Reading a Nanobody Interface on ComFB

The target is competence protein ComFB from Bacillales. Every structure here, and every verdict on binding, is computed by structure prediction; nothing has been measured. Residues are numbered sequentially along each chain.

Target, ComFB: MEREYTNVMEEIVVTWVQVLMSGMEYQTFCSCGKCKNDIITLSLNNLPNYYVTTEEGRKRIFGNLNTEENRKWINKRIINAIHVVGQYPKH
Starting nanobody: EVQLQESGGGLVQAGGSLRLSCAASGSTLSNKVVGWYRQAPGKQREVVAVIIDEDFKEYVDSVKGRFTISRDNAKNTVYLQMNSLKPEDTAVYYCNVLFGGQLNPPEWGKGTLVTVSS

Q: Before I put Ser30Arg/Phe56Tyr on the order sheet, tell me: does it hurt binding to the target?

A: Yes, predicted binding suffers, and the starting design stays as the reference. Ser30, in CDR1, only grazes the target's Glu55 and Arg58. Phe56, in CDR2, does far more, lying against the target's Trp16, Phe62, Asn66 and Arg71. With both mutations the model no longer settles on a pose, so the new contacts can't be read. Tyrosine brings a polar hydroxyl to a mostly hydrophobic spot, which may be unwelcome, but the pair doesn't tell us which mutation is to blame.

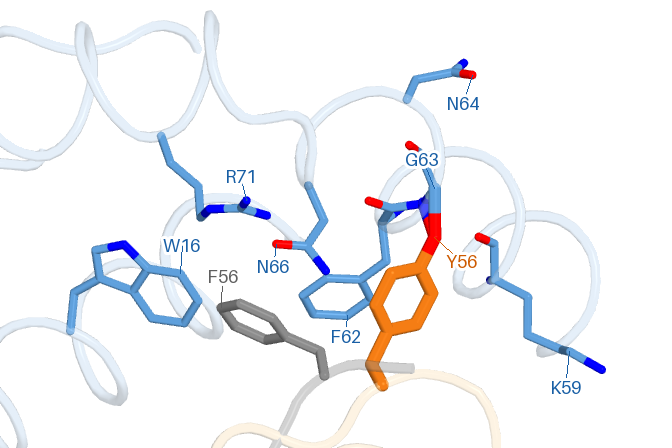
Close-up of Phe56Tyr, with the old side chain in gray, the new one in orange and the target's residues, including Trp16, Phe62, Asn66 and Arg71, in blue. Only one of the repeated predictions is pictured each time, with dashes for its possible hydrogen bonds; some don't hold up in repeat predictions, and the text doesn't count them.

Q: Now a single change in CDR2. Tell me what Asp55Gln does to affinity for the target.

A: Lowers it, by prediction, so the reference keeps its aspartate. Asp55 makes only light contact with the target's Asn66, and the mutant has no reliable pose to compare. So small a contact doesn't explain the loss. Glutamine is longer than aspartate as well as uncharged, and the extra length may crowd this part of the loop.

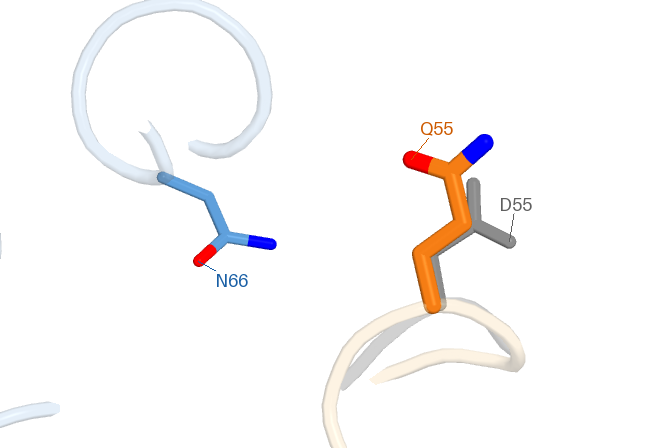
Close-up of Asp55Gln, laid onto the earlier design's pose, beside the target's Asn66.

Q: Good or bad for binding: Asn31Thr/Phe99Tyr?

A: Good, in the model's estimate, and both mutations pass into the reference. The contacts hardly say why. In CDR1, Asn31 skims the target's Glu11, Glu55 and Arg58, and Thr31 skims only the two glutamates. In CDR3, Phe99 lightly touches Glu10 and Val14, and Tyr99 keeps just the touch on Val14. Elsewhere the binder's Glu58 even loses its salt bridge with the target's Arg71. The gain is real in the ranking but unexplained by the interface, and the two mutations can't be told apart.

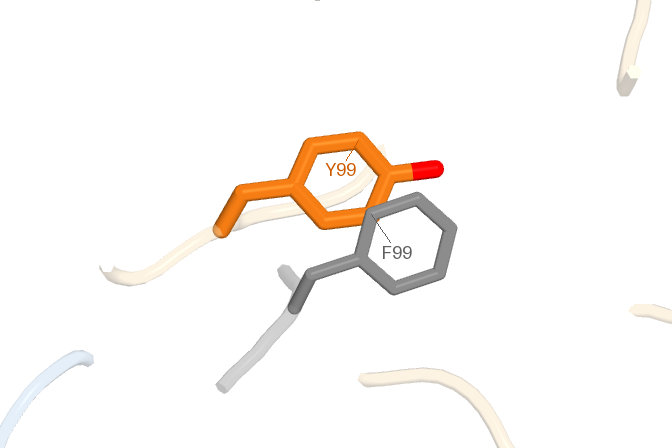
Close-up of Phe99Tyr, where no target residue lies close enough to be drawn.

Q: Tell me if Glu58Leu compromises binding.

A: Yes, binding is compromised in the prediction, and Glu58 stays in the reference. This CDR2 residue lies against the target's Thr15 and Trp16 and hydrogen-bonds to Trp16. Leu58 still covers both and adds Val19, but it has no polar group to keep the hydrogen bond. One reading is that, in this reference, the added hydrophobic contact doesn't repay the lost polar one. The mutant also loses the close approach of the binder's Asp53 to the target's Glu55, two like charges, which ought to be no hardship.

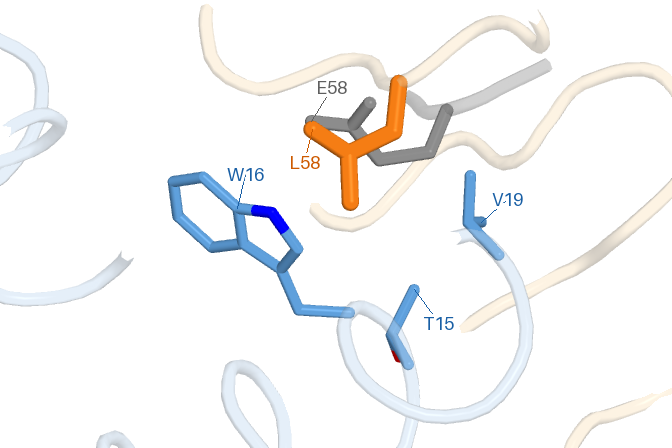
Close-up of Glu58Leu beside the target's Thr15, Trp16 and Val19.

Q: Suppose Glu58Leu comes with a partner in CDR3. Before I order Glu58Leu/Tyr99His, does it hurt binding to the target?

A: Yes, the predicted binding is worse, and neither mutation is kept. Glu58 again stands to lose its hydrogen bond to the target's Trp16, while Tyr99 has only a faint touch on Val14 to give up. The mutant's pose is too uncertain to show what replaces them. Glu58Leu alone already ranks worse in this same reference, so it may account for the result, and the histidine's own effect stays unknown.

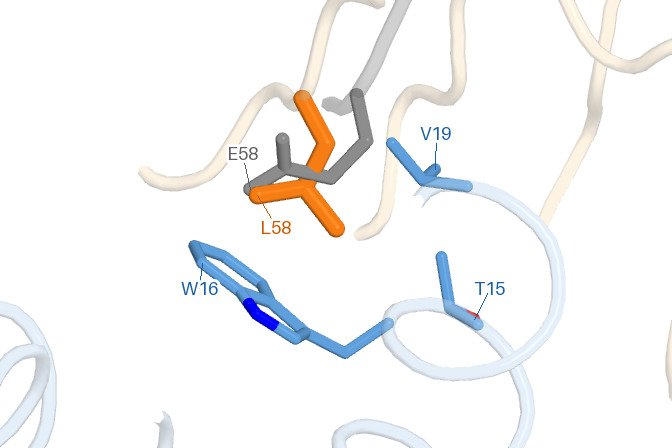
Close-up of Glu58Leu beside the target's Thr15, Trp16 and Val19, in the mutant that also carries Tyr99His.

Q: Tell me what Ile52Leu/Asp55Ser/Gln102Arg does to affinity for the target.

A: Raises it, according to the prediction, and all three mutations join the reference. In CDR2, Leu52 does what Ile52 did: it rests on the target's Glu11, Ile12, Thr15 and Phe62, and its backbone hydrogen-bonds to Arg58. Ser55 likewise keeps the backbone hydrogen bond to Asn66. In CDR3, Gln102 gives up its contact and hydrogen bond with Asn37, and Arg102 finds no lasting partner. What appears is a salt bridge between the binder's Glu58 and the target's Arg71, and that pairing of opposite charges may be the source of the gain. No single mutation can claim it.

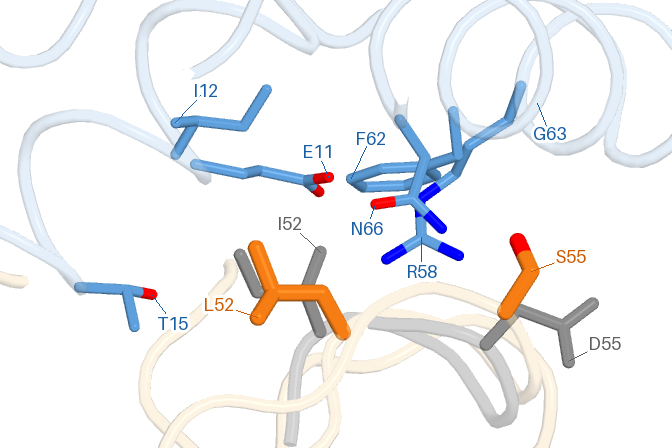
Close-up of Ile52Leu and Asp55Ser near the target's Glu11, Ile12, Thr15, Arg58, Phe62 and Asn66.

Q: Good or bad for binding: Leu52Asn?

A: Bad, and by a wide margin in the prediction, so Leu52 remains. Here one mutation stands alone, which makes the lesson cleaner. Leu52 sits in CDR2 against the target's Ile12, Thr15 and Phe62, with Glu11 alongside. Asparagine is smaller and polar, so it probably makes a poor neighbor for Ile12 and Phe62. The model can't place the mutant with any assurance, so the loss of those contacts is a supposition.

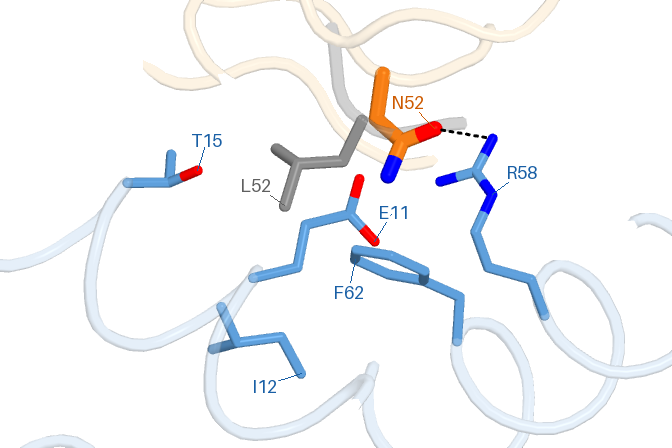
Close-up of Leu52Asn near the target's Glu11, Ile12, Thr15, Arg58 and Phe62.

Q: Tell me if Tyr99Pro/Gly100His/Leu103Phe compromises binding.

A: Yes, severely, as modelled, and the reference is unchanged. All three residues are in CDR3. Tyr99 now lies against the target's Glu11, while Gly100 and Leu103 have no steady contact with the target. The mutant's pose is unresolved. Histidine is far larger than glycine, and that added bulk may disturb the loop, but three mutations arriving together leave the cause open.

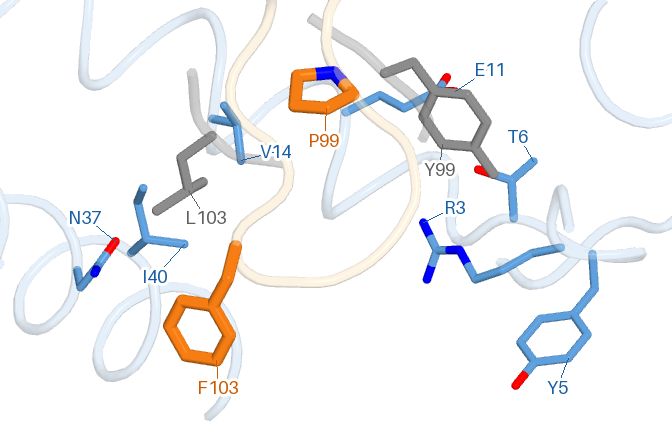
Close-up of Tyr99Pro and Leu103Phe, laid onto the earlier design's pose, near target residues including Glu11, Val14 and Asn37.

Q: Turn to CDR1. Before I put Thr31Asp/Val33Asn on the order sheet, does it hurt binding to the target?

A: Yes, the predicted loss is large, and both original residues stay. Thr31 lightly touches the target's Glu55 and Arg58, and Val33 rests on Glu11. No trustworthy pose shows where the new side chains go. Asp31 would bring a negative charge near Glu55, and repulsion there may outweigh any attraction to Arg58. Val33Asn, which trades a hydrophobic side chain for a polar one, could share the blame.

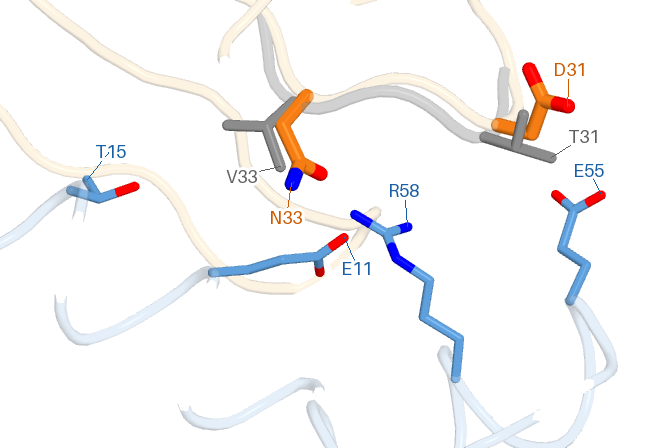
Close-up of Thr31Asp and Val33Asn, laid onto the earlier design's pose, near the target's Glu11, Thr15, Glu55 and Arg58.

Q: Tell me what Val50Tyr/Leu52Gln does to affinity for the target.

A: Lowers it sharply, by prediction, and the reference stands. Both residues are in CDR2. Val50 packs against the target's Thr15, and Leu52 against Glu11, Ile12, Thr15 and Phe62. The mutant yields no dependable pose. Glutamine, like the asparagine tried earlier at 52, puts a polar group where the neighbors are largely hydrophobic, which probably costs binding. Tyrosine is also much bigger than valine, and its share can't be separated.

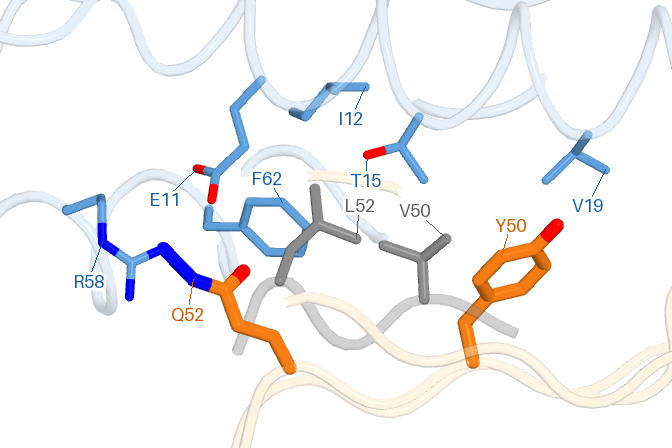
Close-up of Val50Tyr and Leu52Gln near the target's Glu11, Ile12, Thr15, Val19, Arg58 and Phe62.

Q: Good or bad for binding: Ser30Arg/Phe56Asn/Tyr99Phe?

A: Bad, with a large predicted drop, and none of it is carried forward. Phe56 has the most to lose: in this reference it nestles among the target's Ile12, Trp16, Phe62, Leu65, Asn66 and Arg71. Ser30 only brushes Glu55 and Arg58, and Tyr99 leans on Glu11. The mutant's contacts are undefined. Asparagine is small and polar, with no ring to set against that hydrophobic group, so it is a plausible culprit, though not a proven one in a set of three.

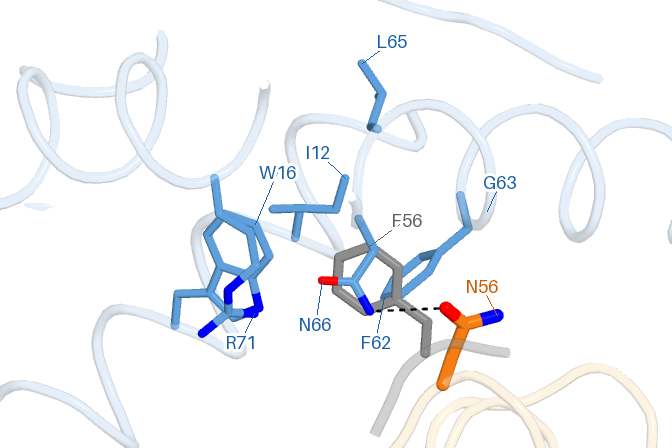
Close-up of Phe56Asn near the target's Ile12, Trp16, Phe62, Leu65, Asn66 and Arg71.

Q: What if position 56 stays hydrophobic? Tell me if Phe56Ile/Tyr99Glu compromises binding.

A: Yes, binding is heavily compromised in the model, and the reference holds. Isoleucine is hydrophobic but lacks the aromatic ring that Phe56 sets against the target's Trp16 and Phe62. At 99, the tyrosine lying on the target's Glu11 becomes a glutamate, and two negative charges side by side may well repel. With no settled pose, and no mutant that tests either change alone, the damage can't be divided between them.

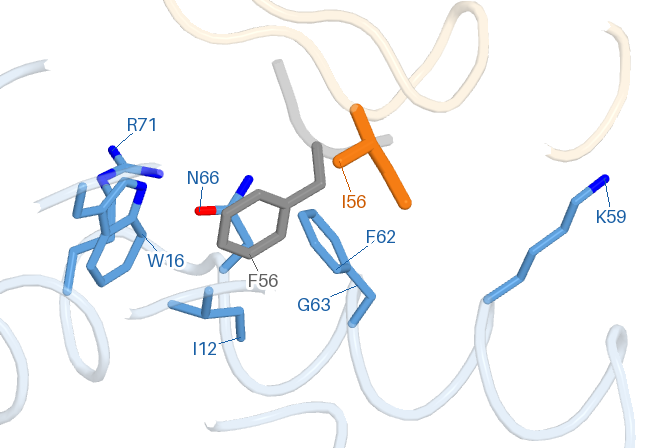
Close-up of Phe56Ile near target residues including Ile12, Trp16, Phe62, Asn66 and Arg71.

Q: Before I order Thr31Asn/Tyr99Trp, tell me: does it hurt binding to the target?

A: Yes, and the computed penalty is large, so Thr31 and Tyr99 stay. Asn31 is the starting residue come back, at a place where Thr31 only skims the target's Glu55 and Arg58. Trp99 keeps an aromatic ring where Tyr99 meets Glu11, but a bigger one, and it may be too big. The model finds no firm pose, and the old contacts alone don't explain so steep a fall.

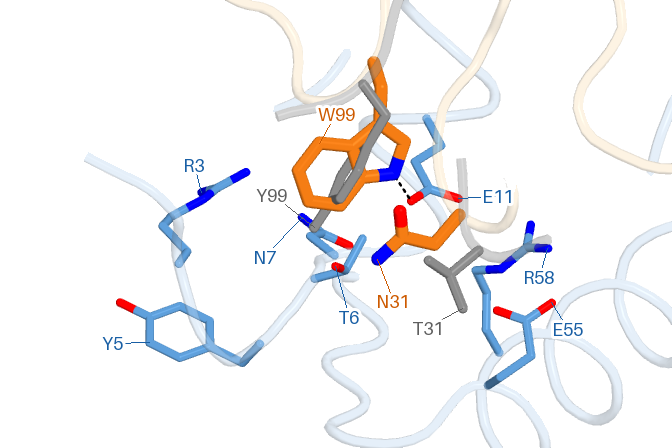
Close-up of Thr31Asn and Tyr99Trp near target residues including Glu11, Glu55 and Arg58.

Q: An old question in a new setting. The reference now has Leu52, Ser55 and Arg102, so tell me what Glu58Leu does to affinity for the target.

A: Raises it, in the prediction, and Leu58 enters the reference. As before, leucine lies on the target's Thr15, Trp16 and Val19, and the hydrogen bond to Trp16 goes. So does the salt bridge with Arg71. Val33 loosens from Glu11, and Val47 from Gln18. In return, the side chain of Ser55 hydrogen-bonds to the backbone of the target's Gly63, and the backbone of Lys57 to Arg71. These new polar contacts may offset the lost ones. The same mutation ranks worse in an earlier reference, so its value depends on its surroundings.

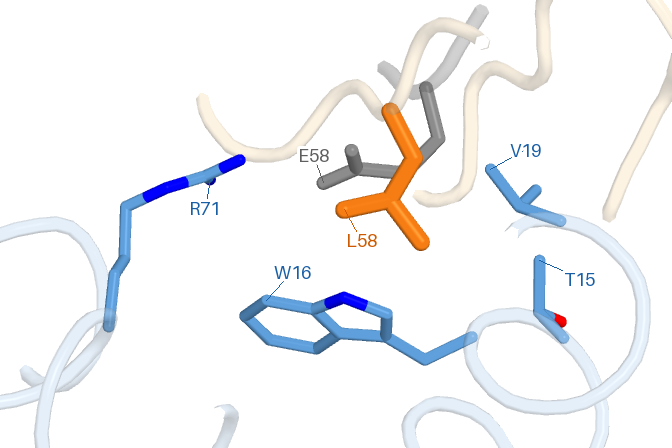
Close-up of Glu58Leu near the target's Thr15, Trp16, Val19 and Arg71, in the later reference.

Q: Good or bad for binding: Asp53Phe/Leu58Phe?

A: Bad, and far worse by prediction, so both CDR2 positions keep what they have. Asp53 forms a salt bridge with the target's Lys59 and touches Phe62, though it also sits near Glu55, a like charge. Leu58 covers Thr15, Trp16 and Val19. Phenylalanine has no charge to offer Lys59, and that may be the main cost. At 58 it is also bulkier than leucine, and without a clear pose the two effects stay tangled.

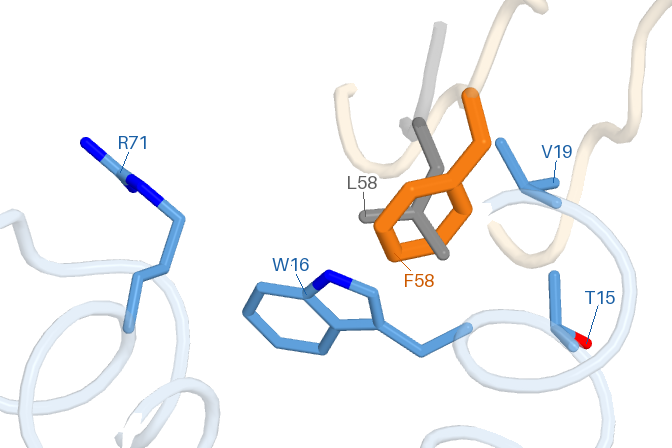
Close-up of Leu58Phe near the target's Thr15, Trp16, Val19 and Arg71.

Q: Tell me if Thr31Glu/Phe56Gly compromises binding.

A: Yes, the model sees a large loss, and the reference is kept. Glycine has no side chain, so it can't replace what Phe56 sets against the target's Ile12, Trp16, Phe62 and Leu65, and this is the likeliest reason. Thr31, which now packs against the target's Glu55, becomes a glutamate facing a like charge, so it may contribute. The pose itself is unresolved.

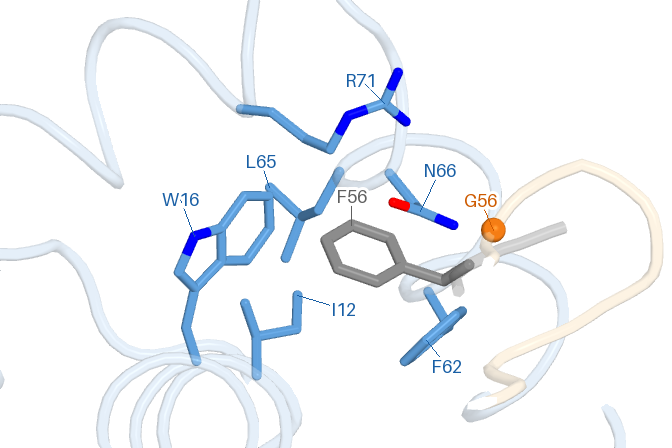
Close-up of Phe56Gly near the target's Ile12, Trp16, Phe62, Leu65, Asn66 and Arg71.

Q: One mutation by itself again. Before I put Leu52Glu on the order sheet, does it hurt binding to the target?

A: Yes, very much so in the prediction, and Leu52 survives another challenge. It still rests on the target's Glu11, Ile12, Thr15 and Phe62. Glutamate would bring a negative charge to a largely hydrophobic site with Glu11 close by, a poor match on charge and polarity alike. That is an inference, since the mutant has no well-defined pose.

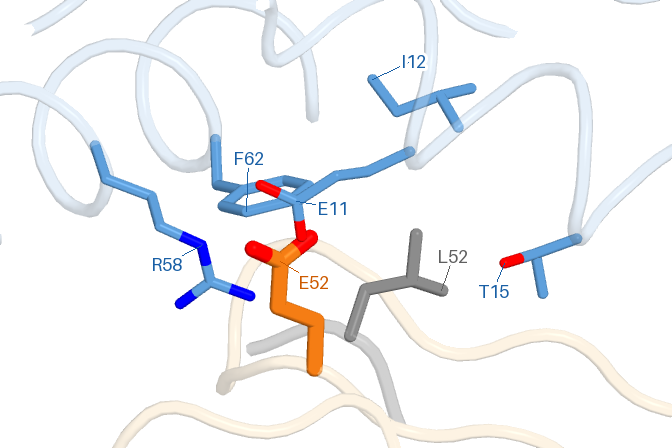
Close-up of Leu52Glu, laid onto the earlier design's pose, near the target's Glu11, Ile12, Thr15, Arg58 and Phe62.

Q: Tell me what Val33Ile/Lys57Thr does to affinity for the target.

A: Raises it, as predicted, and both mutations are carried forward. In CDR1, Val33 merely grazes the target's Glu11, Thr15 and Arg58, while the larger Ile33 settles firmly on Glu11. In CDR2, Thr57 keeps the hydrogen bond to Arg71, which comes from the backbone. Elsewhere, the binder's Glu54 gains a salt bridge with Lys59, and Arg102 now packs on Val14 and hydrogen-bonds to Asn37; Leu52 lets go of Glu11. The fuller side chain at 33 may help, but the two mutations are never tested apart.

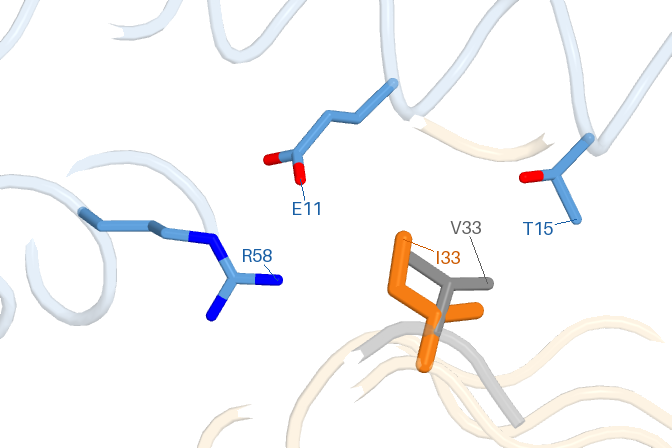
Close-up of Val33Ile near the target's Glu11, Thr15 and Arg58.

This last mutant is the best design overall, predicted to bind far better than the starting nanobody. It carries Asn31Thr, Val33Ile, Ile52Leu, Asp55Ser, Lys57Thr, Glu58Leu, Phe99Tyr and Gln102Arg.

Final nanobody: EVQLQESGGGLVQAGGSLRLSCAASGSTLSTKIVGWYRQAPGKQREVVAVILDESFTLYVDSVKGRFTISRDNAKNTVYLQMNSLKPEDTAVYYCNVLYGGRLNPPEWGKGTLVTVSS

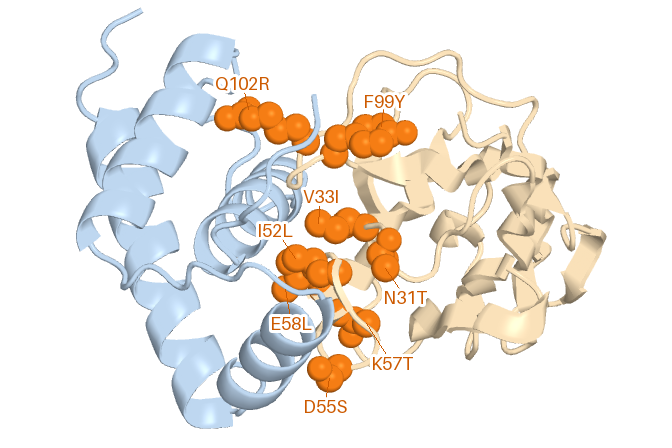
The whole final complex, with the target in pale blue, the binder in pale orange and the side chains that differ from the start as orange spheres.

So what does ComFB want from a binder? The predictions favor a hydrophobic center with polar and charged contacts around it. Position 52 gives the firmest lesson: isoleucine and leucine both serve there, while asparagine and glutamate each fail badly alone, and glutamine fails in company. Position 56 seems to want phenylalanine against Ile12, Trp16, Phe62 and Leu65. Tyrosine, asparagine, isoleucine and glycine all lose there, though always alongside other mutations. At 58, leucine suits the final setting but not an earlier one, so retest it whenever its neighbors change.

Around that center, Asp53 and Glu54 pair with the target's Lys59, and Arg102 reaches Val14 and Asn37. Serine at 55 offers hydrogen bonds to Gly63 and Asn66, whereas the longer glutamine loses on its own. In CDR1, isoleucine at 33 rests on Glu11, and threonine at 31 sits by Glu55, where acidic replacements appear only in losing mutants. Tyrosine at 99 outlasts every replacement tried, but each came with a partner, and its contacts don't explain why. Above all, the predictions advise against polar or charged side chains at 52, against giving up the ring at 56, and against adding negative charge beside Glu11 or Glu55.